Shaping an antibody Fv against vitellogenin-1

How does a binder grip a small hydrophobic patch surrounded by charges of both signs? This site on vitellogenin-1 (vit-1) from Caenorhabditis elegans sets leucine and isoleucine among lysines, glutamates and an aspartate. Covering the nonpolar groups is usually favorable, but covering a charge strips away its water, a cost that even a salt bridge may not repay.

The target sequence is: SVCKVQKNQIRTFDDVLYNTPLTTCYSLIAKDCSEEPTFAVLSKKTEKNSEEMIIKVIRGEQEIVAQLQNEEIRVKVDGKKILSEDYSAHQIERLGESDIVIELPEGEVRFDGYTIKTQLPSYSRKNQLCGLCGNNDDESTNEFYTSDNTETKDIEEFHRSYLLKNEECE

The starting Fv is: VH: EVQLVQSGAEVKKPGSSVKVSCKASGGTFSNYAISWVRQAPGQGLEWMGVIIPIFGTANYAQKFQGRVTITADESTSTAYMELSSLRSEDTAVYYCARGKYRGSAFDIWGQGTLVTVSS VL: NFMLTQPHSVSESPGKTVTISCTRSSGSIASNYVQWYQQRPGSAPTTVIYEDNQRPSGVPDRFSGSIDSSSNSASLTISGLKTEDEADYYCQSYDSSNHWVVFGGGTKLTVL

The two are predicted to dock like this:
Amino acid sequence: SVCKVQKNQIRTFDDVLYNTPLTTCYSLIAKDCSEEPTFAVLSKKTEKNSEEMIIKVIRGEQEIVAQLQNEEIRVKVDGKKILSEDYSAHQIERLGESDIVIELPEGEVRFDGYTIKTQLPSYSRKNQLCGLCGNNDDESTNEFYTSDNTETKDIEEFHRSYLLKNEECE
Amino acid sequence: EVQLVQSGAEVKKPGSSVKVSCKASGGTFSNYAISWVRQAPGQGLEWMGVIIPIFGTANYAQKFQGRVTITADESTSTAYMELSSLRSEDTAVYYCARGKYRGSAFDIWGQGTLVTVSS
Amino acid sequence: NFMLTQPHSVSESPGKTVTISCTRSSGSIASNYVQWYQQRPGSAPTTVIYEDNQRPSGVPDRFSGSIDSSSNSASLTISGLKTEDEADYYCQSYDSSNHWVVFGGGTKLTVL
Repeated sequence: SVCKVQKNQIRTFDDVLYNTPLTTCYSLIAKDCSEEPTFAVLSKKTEKNSEEMIIKVIRGEQEIVAQLQNEEIRVKVDGKKILSEDYSAHQIERLGESDIVIELPEGEVRFDGYTIKTQLPSYSRKNQLCGLCGNNDDESTNEFYTSDNTETKDIEEFHRSYLLKNEECE
Repeated sequence: EVQLVQSGAEVKKPGSSVKVSCKASGGTFSNYAISWVRQAPGQGLEWMGVIIPIFGTANYAQKFQGRVTITADESTSTAYMELSSLRSEDTAVYYCARGKYRGSAFDIWGQGTLVTVSS
Repeated sequence: NFMLTQPHSVSESPGKTVTISCTRSSGSIASNYVQWYQQRPGSAPTTVIYEDNQRPSGVPDRFSGSIDSSSNSASLTISGLKTEDEADYYCQSYDSSNHWVVFGGGTKLTVL
């Protein structure tokens, strides 16, 4: 299963396409919502009207943040910048100047500053995923599940439930 | 403006457990690292563990592995620390503290919760 | 798996400069950022330096932090000492191999 975030749109793990008004606040893109979470993927815009994103991947004991800076992907692990020759020590693969793959326990996230692709095995965490990428239940319906697992047809309510507002963003 | 407000002081007997709460007011804590740090009378700061509430999995200092459980409830913006099998040497002030990521500086500290373990 | 060692106490006169050291026992001090906290009696600690040498808003510029890779240590320097600077000071870093926060043992600063 693949979830794709690009150009203010999301194509979910269940192949549902919708517009996502990401903001400068982080939103939960995809997460293992089982009783023992293994990963979370978050993203925000660099600026309100930009297609450029910053990605945060929480993977066990590490927090990985990546964004474009001067046409090159900059990666921080636990808050400290790492150089591309050290990527493999952190299970990160550089595919090009602006294109990386971050390993997950059962899958991967590919990111180039403008597109986030989260790829998981088709049987992985079925009905235990949450976030804007959906729950991976093989249902392609017009209905969404909020962060409290409430069914809604209101896309704005769905988006708001995964938005992580704080005092420093909008 | 964002504050971490902890539950009140507790007196406990050896062998029992204590659960201290830490509520964020004036903001949310879901995408922050919430650590627990204790300080015995006259002693230094001792880190106990951390949780990132949006992720939900805690990481613990080796000394406390098996005795401490750190959890978070995003709906109430409250983190919890439970310490079991209490001993007299667990008498301390217990702080919660917020940081931007694991290992970052703690930019907001709770007021502290005194836990006294006595017979 | 590393410790941060601080002097137990330091003292200096008002108006002078004091430096508090924080030495890492194994691995490089530069591997992760070092933070510094001030704690007055009866109060929670407050951050005076983060990310090696940055000051939070409201912390006077007479507080500074530095890293010395050759001695594998971090330093907190307080110039123009004031009696209000009398407090306990802790350094803190992160063990990225074990994923633990590590505090130094603390330094009592006396201003006489």

All structures and binding outcomes here are computed rather than measured. H: and L: mark the binder's heavy and light chains, and residues without a prefix belong to the target. Numbering runs sequentially along each chain. Each mutant is made from, and compared with, the best design so far, called the parent sequence.

1. H:N59 in CDR-H2 only grazes E61, and L:N98 in CDR-L3 has no steady target contact. Does H:N59K/L:N98T improve binding? No, it makes predicted binding far worse, and both changes are discarded. The lysine forms a salt bridge with E61 and L:H99 gains a hydrogen bond there, but H:R102 loses its bond to the G60 backbone. A second positive charge at E61 may disturb the arginine already there, though the two changes are not separated.

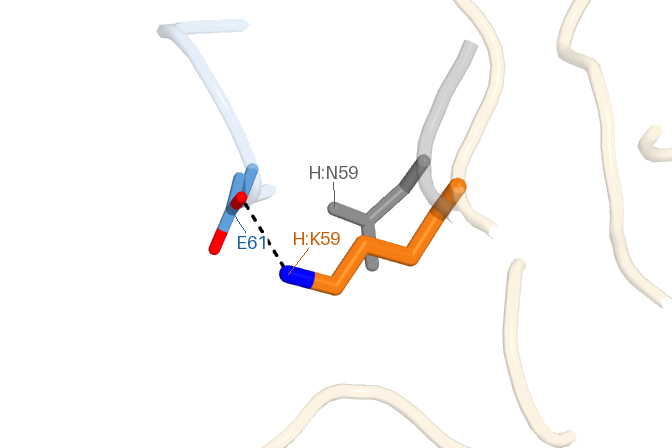
H:N59K is shown with E61, with the old side chain gray, the new one orange and the target residue blue. Throughout, dashed lines are the polar contacts of just the one model drawn; a bond that most other predictions lack is treated as absent in the text.

2. H:S35 in CDR-H1, H:V50 in CDR-H2 and L:N98 all lack lasting target contacts. Does H:S35N/H:V50G/L:N98T weaken the interaction? Yes, the modelled interaction weakens, so the parent sequence stays. The new residues make no steady contact either, yet H:N31 loses a hydrogen bond to K56, H:I52 leaves I58, and H:R102 releases G60. The effect is probably indirect, through the way the loops are supported.

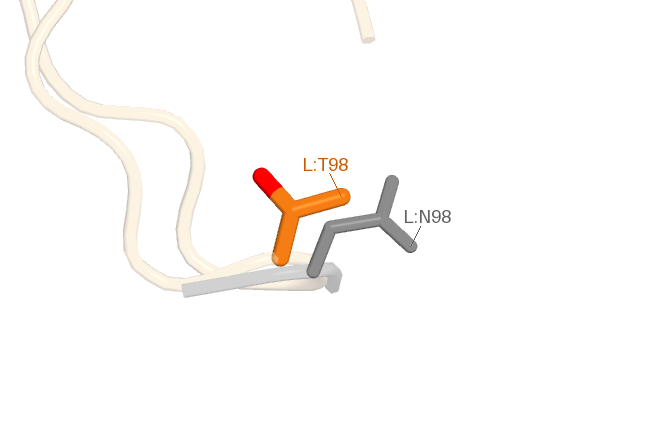
L:N98T is shown, with no target residue near enough to draw.

3. H:K100 in CDR-H3 forms a salt bridge with E168, while H:V50 and L:N98 have no steady partner on the target. Would you keep H:V50G/H:K100L/L:N98T or drop it? Keep it; predicted binding improves slightly, and it becomes the parent sequence. The leucine only brushes K56 and E63. The E168 bridge disappears, as does one between H:R98 and E167, while H:S30 meets L164 and the H:E1 backbone bonds to E167. Those bridges may be worth little, but no single change can take the credit.

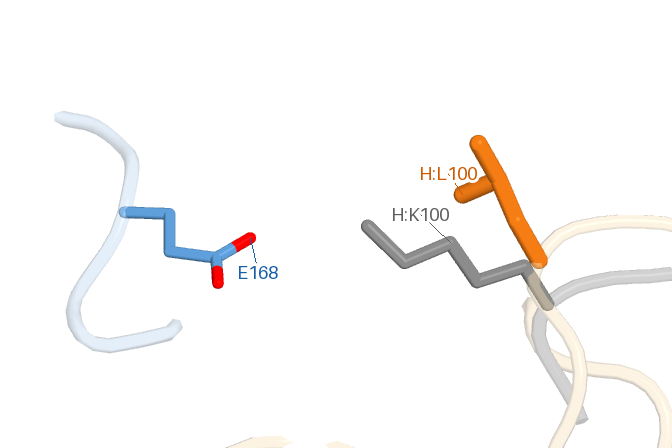
H:K100L is shown with E168.

4. H:N31 in CDR-H1 rests against L164 and bonds to K56 through its backbone. Does H:N31D leave binding better or worse? Far worse, by prediction, so it is rejected. The aspartate keeps both contacts and adds a salt bridge with K56, but packing is lost between H:I52 and I58, H:I54 and L42, and H:Y101 and E63. In this setting, the new charge pair seems not to make up for a poorer fit nearby.

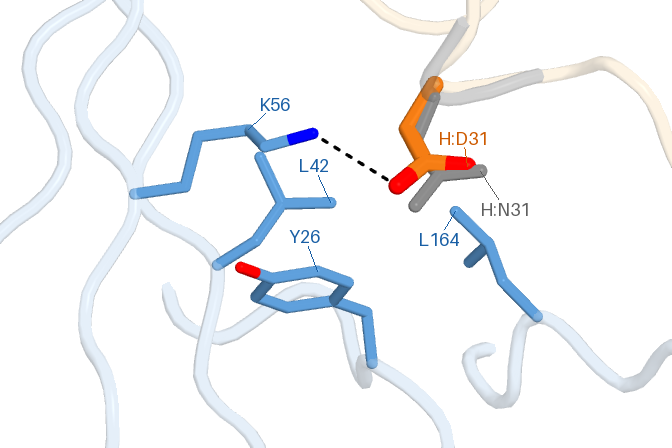
H:N31D is shown with Y26, L42, K56 and L164.

5. In CDR-H3, H:L100 skims K56 and E63, and H:Y101 lies against E63, V65 and G79. Can you tell me whether binding gets worse or better with H:L100K/H:Y101W? Worse, most likely, as modelled, and neither change is kept. The lysine regains its E168 bridge, while the tryptophan contacts I58, Q62 and E63 and hydrogen-bonds to D78. The larger ring may displace neighboring loops, since H:T28 leaves L164 and H:N31 loses its bond to K56, but the lysine could also contribute.

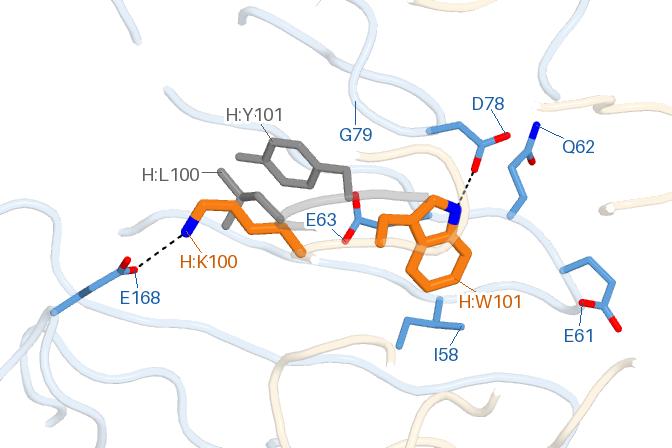
H:L100K/H:Y101W is shown with target residues including I58, Q62, E63, D78 and E168.

6. H:N31 touches K56 and L164, H:G99 in CDR-H3 has no steady contact, and L:N32 in CDR-L1 just reaches K80. Does H:N31D/H:G99S/L:N32H improve binding? Yes, predicted binding improves, and all three changes enter the parent sequence. The histidine sits against K80 and bonds to the D78 backbone. The aspartate keeps the old contacts without a salt bridge, and the serine stays off the target. Elsewhere, H:Y32 bonds to E168 and H:I54 regains L164. Since H:N31D alone does badly, one or both companions apparently offset or alter its effect.

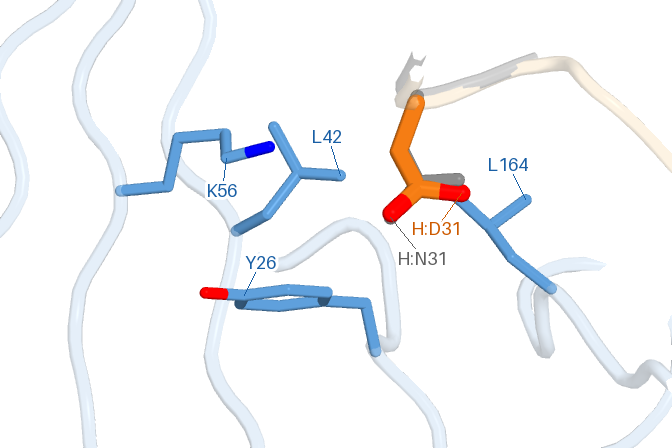
H:N31D is shown among Y26, L42, K56 and L164.

7. H:T28 in CDR-H1 leans on L164. Does H:T28P weaken the interaction? No, the computed interaction is essentially unaffected, and threonine stays. The proline lies against N166 and E168, and the H:G27 backbone bonds to E167, while H:Y32 loses its bond to E168 and H:I54 leaves L164. The gains and losses appear to cancel.

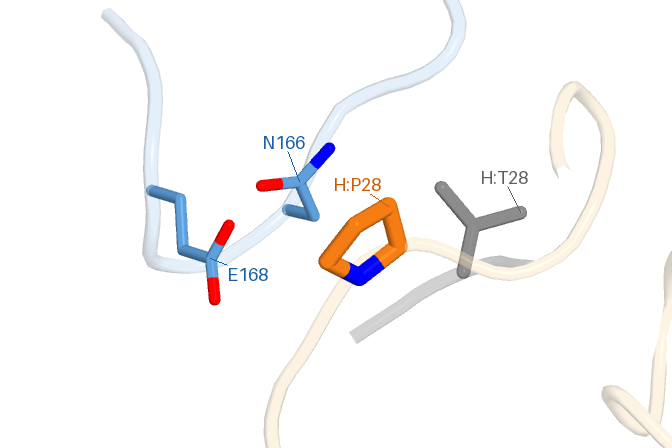
H:T28P is shown with N166 and E168, with the old binder laid onto the new pose.

8. H:G50 makes no lasting contact, whereas L:H32 engages D78 and K80. Would you keep H:G50A/L:H32N or drop it? Either way; predicted binding hardly shifts, so the parent sequence stands. The asparagine loses the D78 bond and only grazes K80, but the L:S31 backbone picks up K80, perhaps compensating. H:D31 also bridges to K56 here, so that pairing need not be harmful in itself.

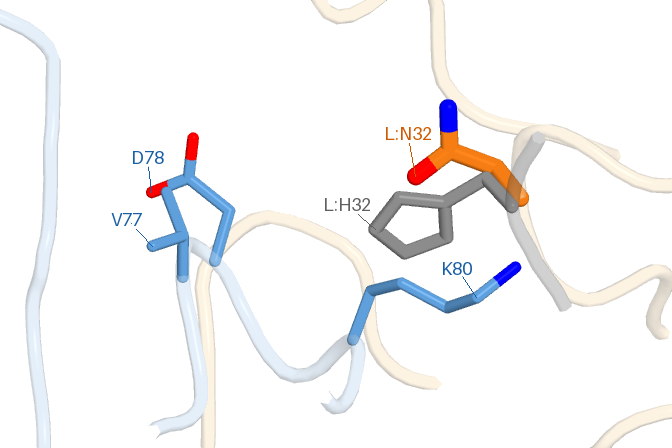
L:H32N is shown with V77, D78 and K80.

9. H:S99 has no steady contact, H:L100 brushes K56 and E63, and L:H32 holds D78 and K80. Does H:S99T/H:L100K/L:H32N leave binding better or worse? Neither; modelled binding looks about equal, and nothing is carried forward. The threonine stays off the target, the lysine only skims K56, E63 and E168, and the asparagine scarcely reaches K80. The histidine's contacts again look dispensable, although the accompanying changes could mask a loss.

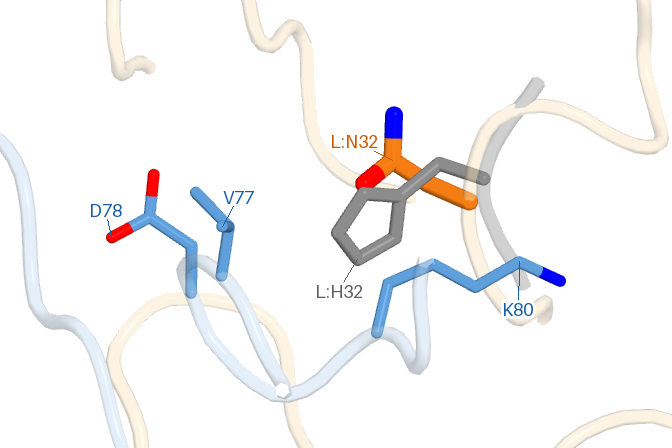
L:H32N is shown beside V77, D78 and K80.

10. L:Y33 in CDR-L1 lies against G79 and K80. Can you tell me whether binding gets worse or better with L:Y33E? Slightly better, by prediction, and this mutant becomes the parent sequence. The glutamate makes only glancing contact with G79 and K81, while H:Y101 reaches K76 and the H:T28 backbone bonds to N166. A negative charge plausibly suits this lysine-rich stretch even without a salt bridge of its own, or removing the ring may let the loops settle.

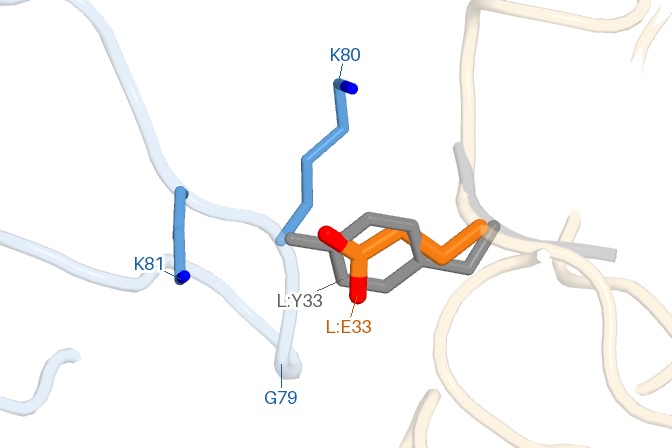
L:Y33E is shown with G79, K80 and K81.

11. H:G50 is off the target, H:L100 grazes K56 and E63, and L:E33 grazes G79 and K81. Does H:G50A/H:L100K/L:E33Y improve binding? No, it is predicted to be roughly neutral, so the parent sequence remains. The tyrosine returns to K80, while the alanine and lysine add no contacts. H:N59 meets E61 and L:H99 meets Q62, which may balance the loss of contacts from H:E1, H:V2 and H:G26 to E167 and E168.

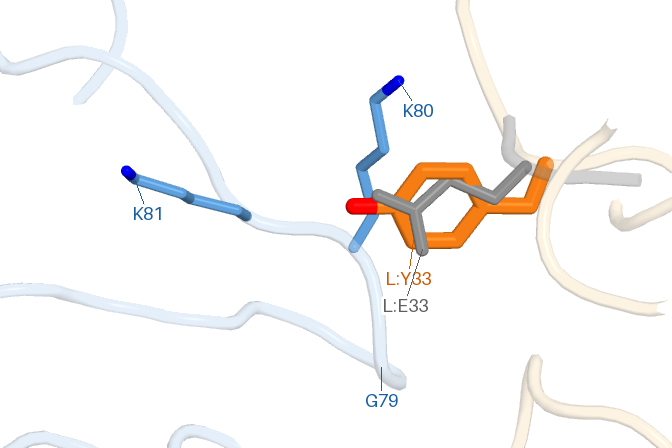
L:E33Y is shown with G79, K80 and K81.

12. H:G50 has no target partner, and L:T98 lightly touches E61. Does H:G50A/L:T98N weaken the interaction? No, the modelled interaction is essentially unaffected, and the changes are not adopted. The alanine stays off the target and the asparagine still only brushes E61. Some contacts elsewhere lapse, including that of H:Y101 with K76, apparently at little cost.

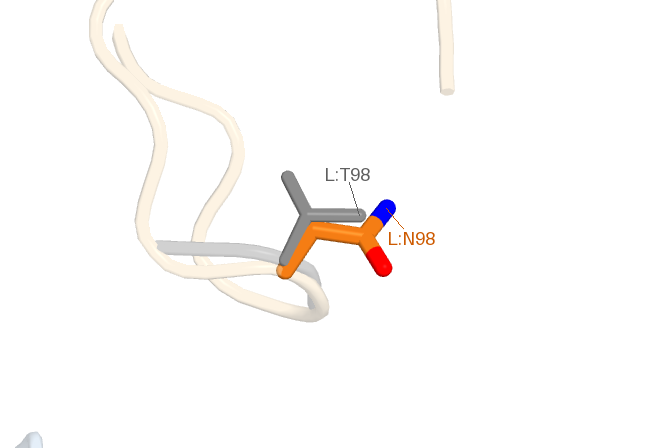
L:T98N is shown, with no target residue close enough to include.

13. L:T98 sits at the fringe of the interface, just reaching E61. Would you keep L:T98N on its own or drop it? Either way; computed binding stays about level, and threonine remains. The asparagine makes the same faint contact, while L:H32 gains packing against D78 and L:Y94 loses its hydrogen bond there. This position seems to accept either small polar side chain.

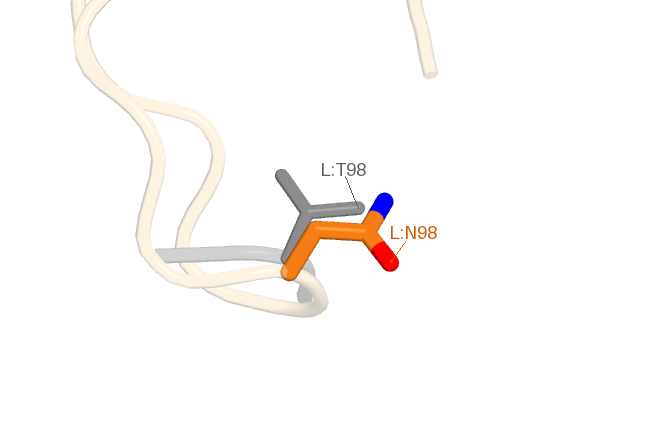
L:T98N is shown alone, as no target residue lies near enough to draw.

14. H:L100 skims K56 and E63, and L:E33 skims G79 and K81. Does H:L100K/L:E33Y leave binding better or worse? Slightly worse, as predicted, so it is set aside. The lysine finds no salt bridge, the tyrosine covers G79 and K80, and H:E1, H:V2 and H:G26 lose their hold on E167 and E168. This fits undoing the small gain from L:Y33E, though the same pair is about neutral alongside H:G50A.

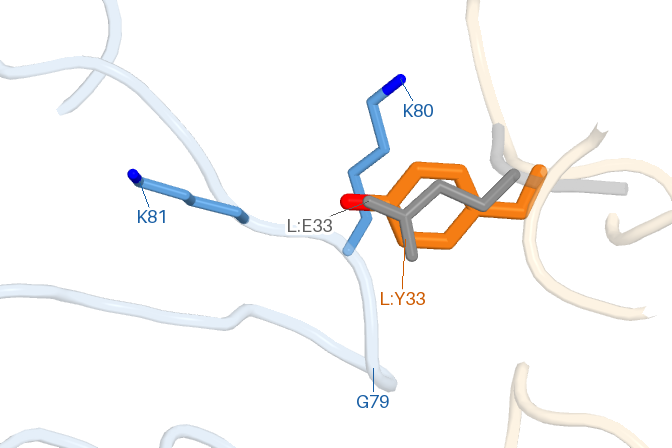
L:E33Y is shown beside G79, K80 and K81.

15. H:I108 in CDR-H3 has no steady target contact. Can you tell me whether binding gets worse or better with H:I108Y? Worse, most likely, as computed, and isoleucine stays. The tyrosine makes no steady contact either. H:T28 gains contacts with N166, but H:E1, H:V2 and H:G26 let go of E167 and E168. The bulkier ring may shift the start of the heavy chain, although mutant 11 loses those contacts with no clear penalty, so they do not fully explain the result.

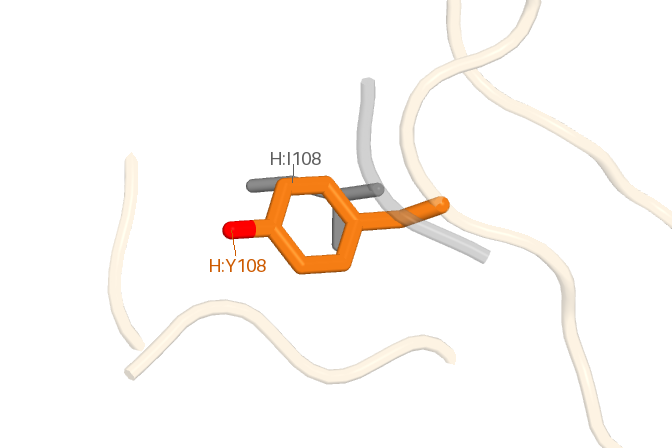
H:I108Y is shown, with no target residue near enough to draw.

Which design comes out best? Mutant 10 does, carrying H:N31D/H:V50G/H:G99S/H:K100L and L:N32H/L:Y33E/L:N98T. It is predicted to bind far better than the starting Fv, and its interface is modelled with confidence.

Its sequence is: VH: EVQLVQSGAEVKKPGSSVKVSCKASGGTFSDYAISWVRQAPGQGLEWMGGIIPIFGTANYAQKFQGRVTITADESTSTAYMELSSLRSEDTAVYYCARSLYRGSAFDIWGQGTLVTVSS VL: NFMLTQPHSVSESPGKTVTISCTRSSGSIASHEVQWYQQRPGSAPTTVIYEDNQRPSGVPDRFSGSIDSSSNSASLTISGLKTEDEADYYCQSYDSSTHWVVFGGGTKLTVL

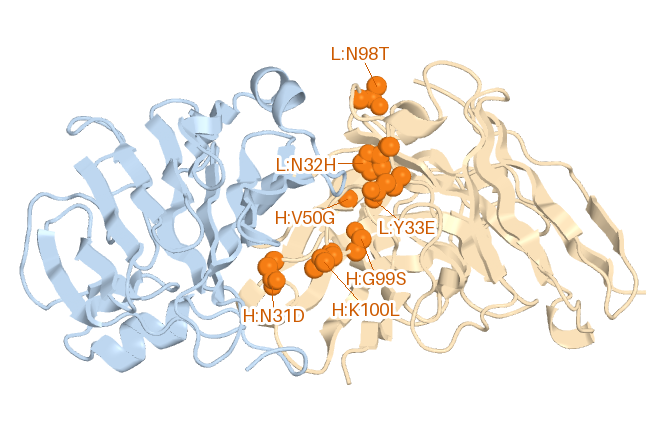
The whole final complex is shown with the target pale blue, the binder pale orange and the side chains that differ from the start as orange spheres.

What does this target want from a binder? The predictions favor designs with a hydrophobic CDR-H2: H:I52 and H:F55 on I58, and H:I54 on L28, L42 and L164. Around it, H:R102 holds E61 and E63, the H:Y101 ring spans E63, V65, K76 and G79, and L:Y94 and L:H32 offer hydrogen bonds to D78. CDR-H1 follows the loop from L164 to E168, often bonding through its backbone. These roles rest mostly on modelled contacts, as few of the positions are changed alone.

The predictions also slightly favor glutamate over tyrosine at L:33, near the target's lysines. They support H:D31 with H:S99 and L:H32 as a combination, and leave some latitude at H:28, H:50, H:100, L:32 and L:98. They disfavor H:N31D alone, tyrosine at H:108, and the combinations containing H:N59K, H:S35N or H:Y101W. Above all, they give no reason to add a salt bridge at the expense of the packing and hydrogen bonds around it.